# Fitting a nanobody to HI_0487

A tyrosine, offering both an aromatic ring and a hydroxyl, projects from a helix of HI_0487, an uncharacterized protein of Haemophilus influenzae. The target site around it mixes hydrophobic and polar side chains.

Target sequence: MRLFKQLERWKIRRQINQSIIDVIFRLRDRLAHYWQADVNTPQVDFMLLHIACSLGRIERGGCVSSLYSEMLEEMQSAVIFPQVLAIHQDLLKLMPFSIPEAEQTYFLANIHSLVLEQKQLKPLK

Starting nanobody: QLQLVESGGGLVQAGGSMRLSCAASRNIFMSIVGWHRQAPGKQRELVAKIFLVLTSYADSVKGRFTISRDNTKNTVYLQMNSLKVEDTAVYYCAAQHPDEPDIYWGQGTQVTVSS

A model of the two together, with the target as the first chain:
Amino acid sequence: MRLFKQLERWKIRRQINQSIIDVIFRLRDRLAHYWQADVNTPQVDFMLLHIACSLGRIERGGCVSSLYSEMLEEMQSAVIFPQVLAIHQDLLKLMPFSIPEAEQTYFLANIHSLVLEQKQLKPLK
Amino acid sequence: QLQLVESGGGLVQAGGSMRLSCAASRNIFMSIVGWHRQAPGKQRELVAKIFLVLTSYADSVKGRFTISRDNTKNTVYLQMNSLKVEDTAVYYCAAQHPDEPDIYWGQGTQVTVSS
């Protein structure tokens, strides 16, 4: 369980708290059960670790700069973007607080990568 | 501290190919990684960058250069094809974590393209 061990290490180092870890596992469950993703992949582990790191930073009052505009444009112009956005908006509902737009650009990039790797995820009806 | 080590540079004839490697001392999956180059007497310029699967390239190298990554080796590559004399430069790897303001640079590797 590489995801769990890394999250626990960050909790011990006070980079994140248990509330954030609980959100991460709710996100993982949502991806697996609603979006029918294979969540036992390194890609999903890295995505969830990135979100955990972001939530810890936001809770401490920080925020990163937005993803570079060329990468945003590539992502937003992709044929898969409506699906990426739908997954993103669904997962945002599970977040413990408001997520700054700049941080969201990295969430979108991670979801974009996931959709490409797993060839369009489909919601459970 | 993140350390970056470039390798793969050298002398190559115009029209040739070369692959540069940037090995990182820590996991760089959550970093934006870029290749920059500096020719003598010129300012350092961005050549290519990668974040996850997203890439971008300078106009002067589009279609000739490909940036890629091997996550199992914490390594980013720059495949350079159809090399031109004007590609001659010292090539630097740079990485920036979204969590940090600092950009980490390697020491560079020389690429010389001869006619």

Residues are numbered sequentially along each chain, not by an antibody scheme. Every structure and effect on binding here comes from computation rather than experiment.

That tyrosine, target Tyr106, initially meets binder Phe51 in CDR2 and Pro98 in CDR3, while CDR1 lies against target Phe46, His50 and Tyr68. Each step makes replacements in the baseline, the best binder so far.

## Step 1

Problem: Does the Ile32Trp, Phe51Tyr variant still hold the target as well as before?

Solution: Yes, about as well, by prediction. In CDR1, Trp32 reaches beyond target Tyr68 to Leu67, Met71 and Tyr106, while binder Tyr51 hydrogen-bonds to target Asn110. CDR1 contacts with target Phe46 and His50 disappear, perhaps cancelling these gains. The baseline stays.

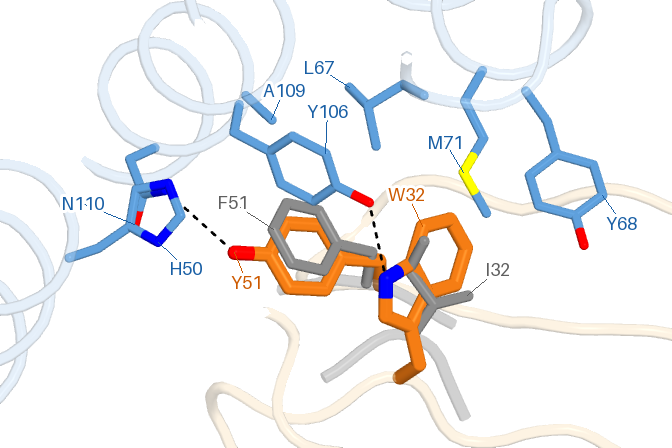
Ile32Trp and Phe51Tyr, old side chains gray and new ones orange, with target residues including Tyr68, Tyr106 and Asn110 in blue. Dashes in these pictures mark polar contacts in a single prediction; the discussion ignores those that don't recur across predictions.

## Step 2

Problem: Would you expect Phe29Ser with Gln96Tyr to destabilise the complex?

Solution: Yes, severe destabilisation is predicted, and both are dropped. In CDR1, Ser29 still touches target Phe46 but offers much less surface than a ring. In CDR3, Tyr96 gains a hydrogen bond to target Tyr68, which loses contact with binder Ile32. Either replacement could be responsible.

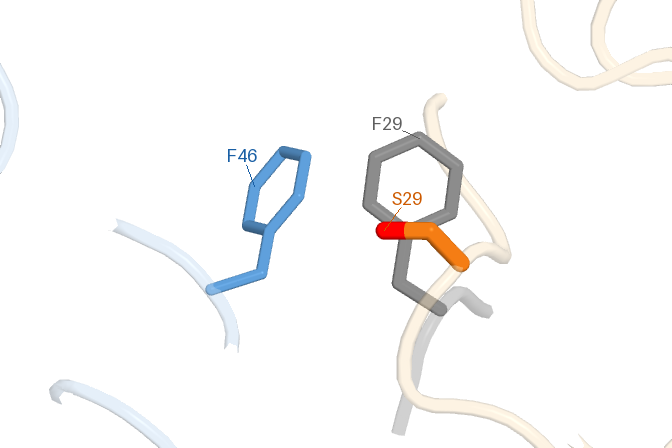
Phe29Ser beside target Phe46.

## Step 3

Problem: True or false: the Ile103Thr variant would outperform the baseline in binding.

Solution: True, as modelled, and it becomes the baseline. Neither side chain at this CDR3 position makes lasting contact with the target. Binder Lys49 gains a hydrogen bond to target Tyr68, so the benefit may be indirect.

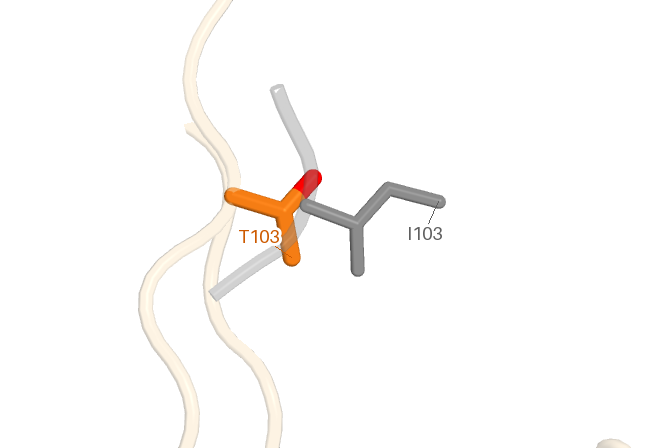
Ile103Thr, with no target residue near enough to draw.

## Step 4

Problem: State how Phe51Tyr alters the interaction with the target.

Solution: The predicted interaction is enhanced, and Tyr51 is kept. The ring still nestles among target Leu67, Met71, Tyr106 and Ala109, and a hydrogen bond to Asn110 is added. Reaching a polar neighbour without sacrificing packing plausibly explains the advantage over phenylalanine.

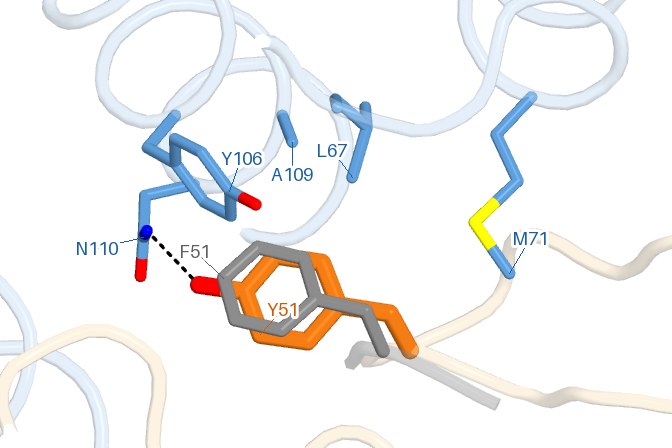
Phe51Tyr among target Leu67, Met71, Tyr106, Ala109 and Asn110.

## Step 5

Problem: The budget covers only variants that improve binding. Does Tyr51Met qualify?

Solution: It doesn't; predicted binding is flat, so Tyr51 stays. Methionine retains target Met71 and Tyr106 but gives up Leu67, Ala109 and the Asn110 bond. Binder Met30 now touches target Tyr106 and Asn110, which may compensate.

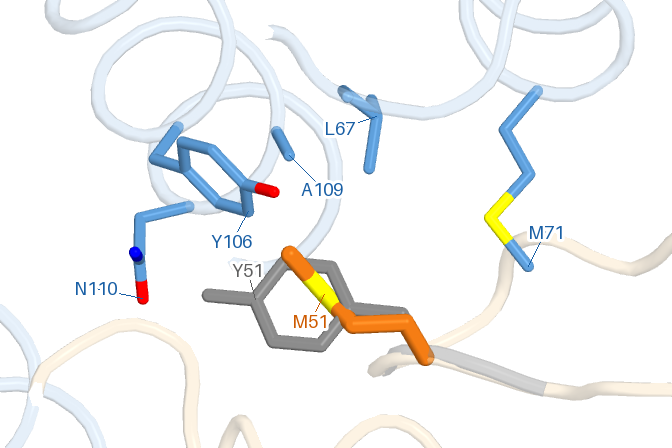
Tyr51Met with target Met71, Tyr106 and Asn110.

## Step 6

Problem: Do Tyr51Phe and Ser56Ala bring about stronger binding than the baseline's?

Solution: No, computed binding weakens, and neither is kept. Both CDR2 positions preserve their packing but lose a hydrogen bond, from 51 to target Asn110 and from 56 to target Glu70. Step 4 suggests that removing the tyrosine hydroxyl accounts for at least some of the cost.

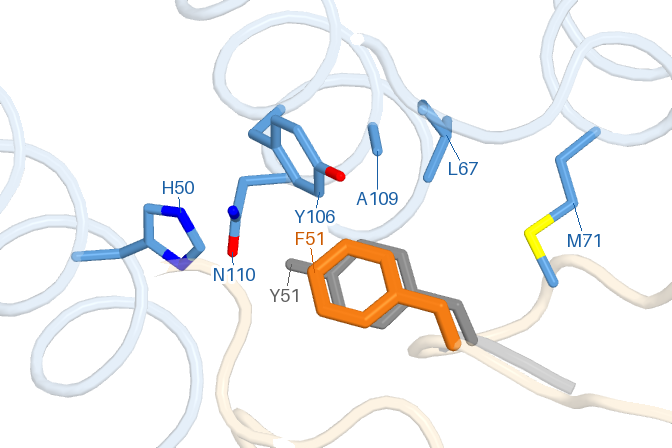
Tyr51Phe with target Met71, Tyr106 and Asn110.

## Step 7

Problem: Does the Thr55Tyr variant hold onto the target as well as the baseline?

Solution: No, it is predicted to hold less well and is set aside. In CDR2, the Thr55 backbone hydrogen-bonds to target Glu74, whereas tyrosine only grazes Glu74 and Met71. Binder Phe29 and Val53 also lose contacts, suggesting that the bulky ring shifts the fit.

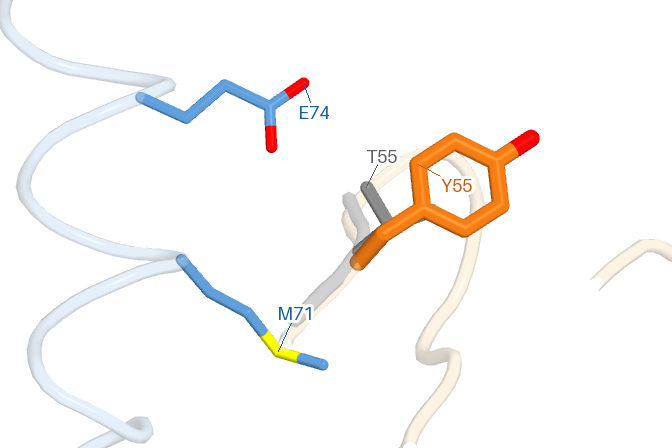
Thr55Tyr near target Met71 and Glu74.

## Step 8

Problem: Would you expect Phe29Met with Ile32Tyr to destabilise the complex?

Solution: Yes, the modelled complex is less stable, so the baseline stands. Binder Tyr32 gains extensive packing and hydrogen bonds to target Tyr106 and the Tyr68 backbone. However, binder Met29 lacks the old contact with target Gln43, and binder Lys49 and Tyr51 lose their hydrogen bonds. The new contacts seem to come at the expense of established ones.

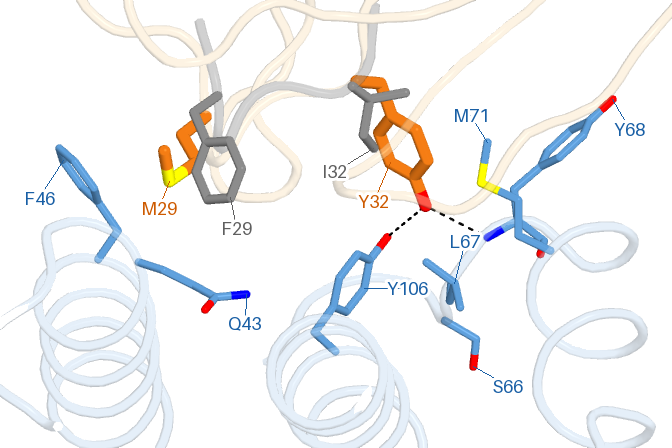
Phe29Met and Ile32Tyr with target Gln43, Phe46, Tyr68 and Tyr106.

## Step 9

Problem: True or false: Tyr51Phe with Gln96Arg would outperform the baseline.

Solution: False; the prediction is that it probably underperforms, and it is not kept. Binder position 51 again loses its bond to target Asn110. Arginine, replacing a glutamine with no steady partner, merely brushes target Tyr68 and Tyr106, apparently offering little in return.

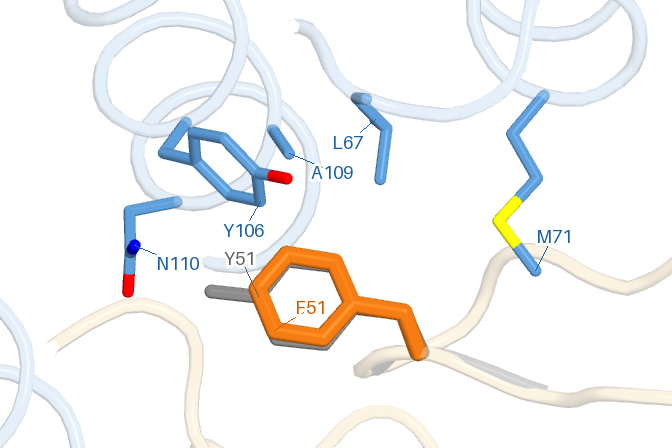
Tyr51Phe amid target Leu67, Met71, Tyr106, Ala109 and Asn110.

## Step 10

Problem: State how Tyr57Lys alters the interaction.

Solution: It leaves the computed interaction essentially unaltered, and the baseline stays. This CDR2 position goes from skimming target Glu70 to bonding with it through the backbone. Meanwhile, binder framework residue Lys62 loses its salt bridge to the same glutamate, possibly an even trade.

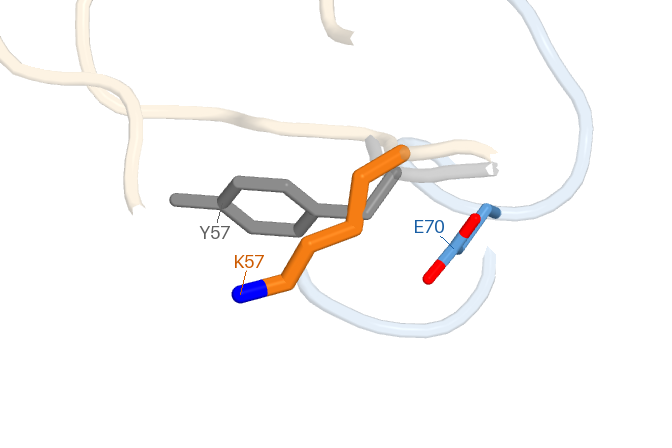
Tyr57Lys beside target Glu70.

## Step 11

Problem: Only variants that improve binding can be funded. Does Ser56Asn with Tyr57His qualify?

Solution: It doesn't; expected binding is level, and neither is adopted. Binder Asn56 rests against target Tyr68 and Glu70 without serine's hydrogen bond, while binder His57 remains as peripheral as the tyrosine. These positions appear fairly tolerant.

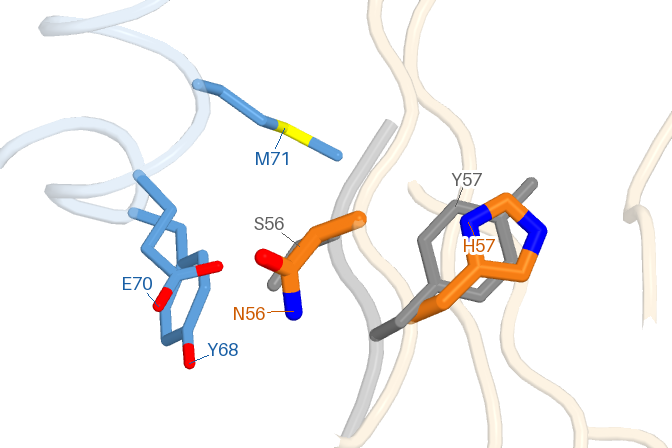
Ser56Asn and Tyr57His near target Tyr68, Glu70 and Met71.

## Step 12

Problem: Do Tyr51Ser and Pro98Asp bring about stronger binding?

Solution: No, predicted binding weakens greatly, and both are discarded. The original residues both press against target Tyr106, so a small polar group and a charge plausibly strip away its hydrophobic cover. The variant cannot be placed reliably, leaving its contacts unknown.

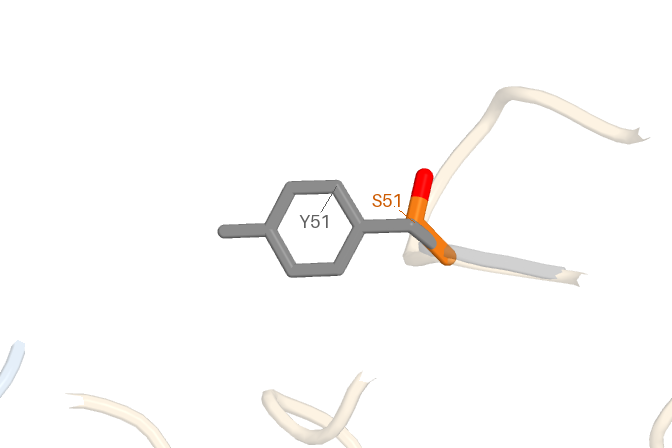
Tyr51Ser, with the old binder laid onto the new pose and no target residue close enough to draw.

## Step 13

Problem: Does the Met30Val, Tyr51Leu variant hold on as well as before?

Solution: No, its modelled hold is far weaker, and the baseline remains. Binder Met30 ordinarily touches target Phe46, and binder Tyr51 fills the patch around target Met71 and Tyr106. Shorter, branched side chains may fit poorly, but the new pose is too uncertain to explain the loss.

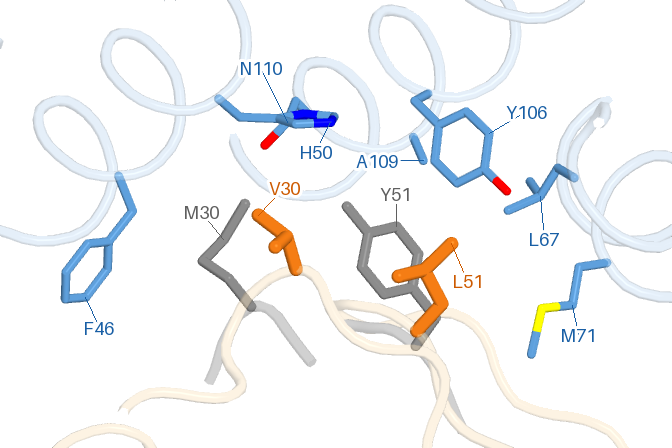
Met30Val and Tyr51Leu with target Phe46, His50, Met71 and Tyr106.

## Step 14

Problem: Would you expect Phe29Tyr with Pro101Asp to destabilise the complex?

Solution: No, slight stabilisation is predicted, and both enter the baseline. Binder Tyr29 keeps a ring against target Phe46 and adds hydrogen bonds to target Gln43 and Ser113. Position 101 in CDR3 has no steady contact before or after. The new bonds may help, but neither replacement is tested alone.

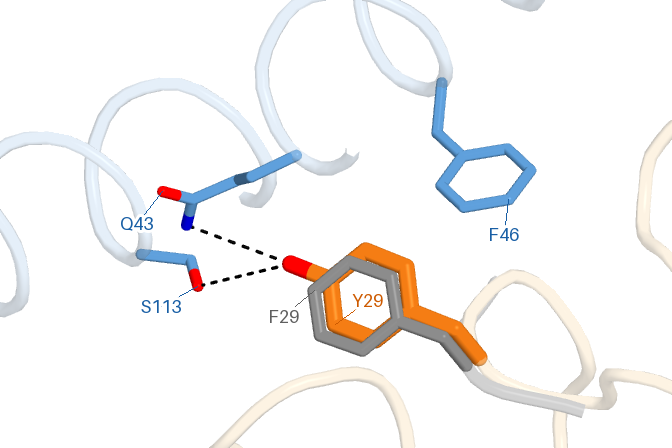
Phe29Tyr with target Gln43, Phe46 and Ser113.

## Step 15

Problem: True or false: Ile32Val with Ser56Ala would outperform the baseline.

Solution: False; the two roughly tie in predicted binding, so nothing changes. Binder position 32 loses contact with target Tyr68, but binder Ala56 and Leu46 now reach that ring. This may offset both the shorter side chain and the lost serine bond to target Glu70.

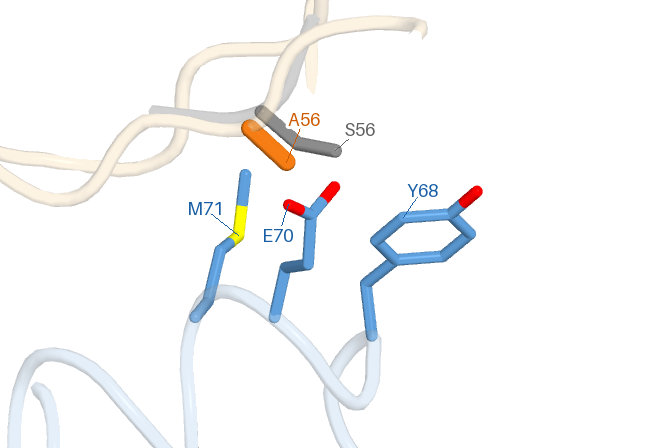
Ser56Ala near target Tyr68, Glu70 and Met71.

## Step 16

Problem: State how Ser56Ala alone alters the interaction.

Solution: The modelled interaction is about the same, and Ser56 stays. Alanine gives up the hydrogen bond to target Glu70 but lies against Tyr68, Glu70 and Met71. That bond therefore seems dispensable, which further implicates Tyr51Phe in step 6.

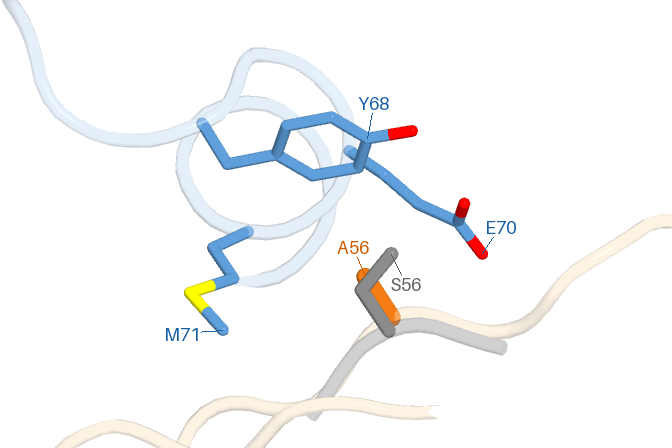
Ser56Ala beside target Tyr68, Glu70 and Met71.

## Step 17

Problem: There is budget only for improved binding. Does Leu54Val qualify?

Solution: It doesn't; predicted binding falls sharply, so Leu54 stays. This CDR2 leucine spans target Met71, Glu74, Met75 and Ala109, whereas valine reaches only the methionines. Binder Tyr51, Thr55 and Ser56 all lose hydrogen bonds, suggesting that leucine's length helps seat the whole loop.

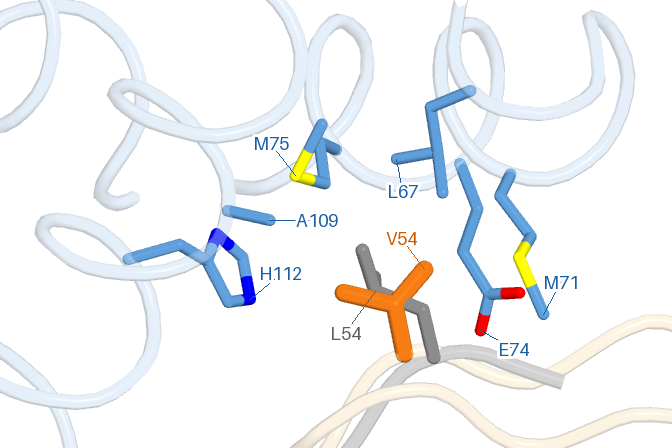
Leu54Val with target Met71, Glu74, Met75 and Ala109.

## Step 18

Problem: Does Leu52Tyr bring about stronger binding than the baseline's?

Solution: No, computed binding is far weaker, and the replacement is dropped. In CDR2, Tyr52 retains leucine's contacts with target Ala109, Asn110 and Ser113 and hydrogen-bonds to Asn110. Yet binder Tyr51 loses its own bond to that asparagine, and binder Leu54 leaves target Ala109. The larger ring probably crowds its neighbours.

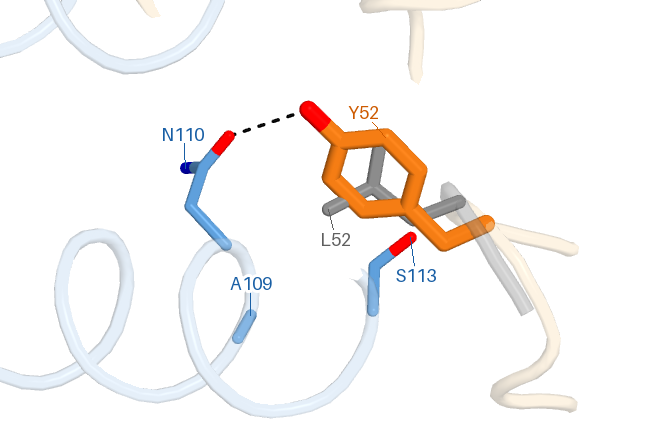
Leu52Tyr against target Ala109, Asn110 and Ser113.

## What the target wants

The best design is the baseline from step 14, carrying Phe29Tyr, Phe51Tyr, Pro101Asp and Ile103Thr. It is predicted to bind far better than the start, with a confidently modelled interface.

Final sequence: QLQLVESGGGLVQAGGSMRLSCAASRNIYMSIVGWHRQAPGKQRELVAKIYLVLTSYADSVKGRFTISRDNTKNTVYLQMNSLKVEDTAVYYCAAQHPDEDDTYWGQGTQVTVSS

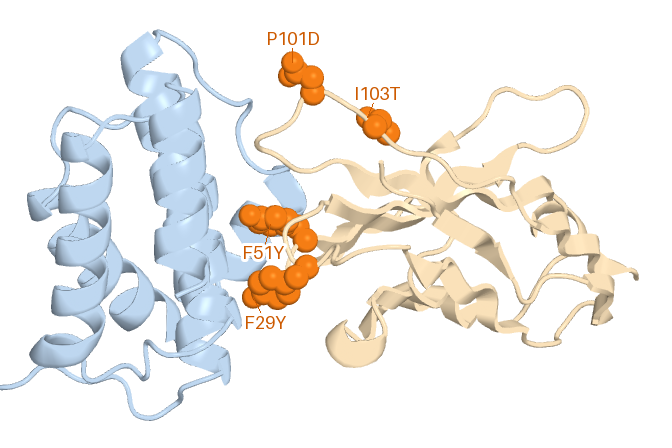
The final complex, target pale blue and binder pale orange, with side chains that differ from the start as orange spheres.

The predictions favor a closely fitted CDR2 over the hydrophobic patch around target Met71, Tyr106 and Ala109. Binder position 51 suits tyrosine, which packs there and bonds to target Asn110, although methionine does about as well. Leucine is preferred to tyrosine at 52 and to valine at 54, and threonine to tyrosine at 55. Positions 56 and 57 are more forgiving.

Around this core, the favored design sets binder Tyr29 and Met30 against target Phe46, binder Lys49 against target Tyr68, and binder Pro98 against target Tyr106. Binder Asp99 and Lys62 form salt bridges with target Arg57 and Glu70, respectively. Threonine is favored at binder position 103 despite having no steady contact.

The predictions argue against crowding the CDR2 core or shortening its hydrophobic side chains. Large rings at binder position 32 add contacts but bring no net gain in the pairs tried, so each new contact is best weighed against those it displaces.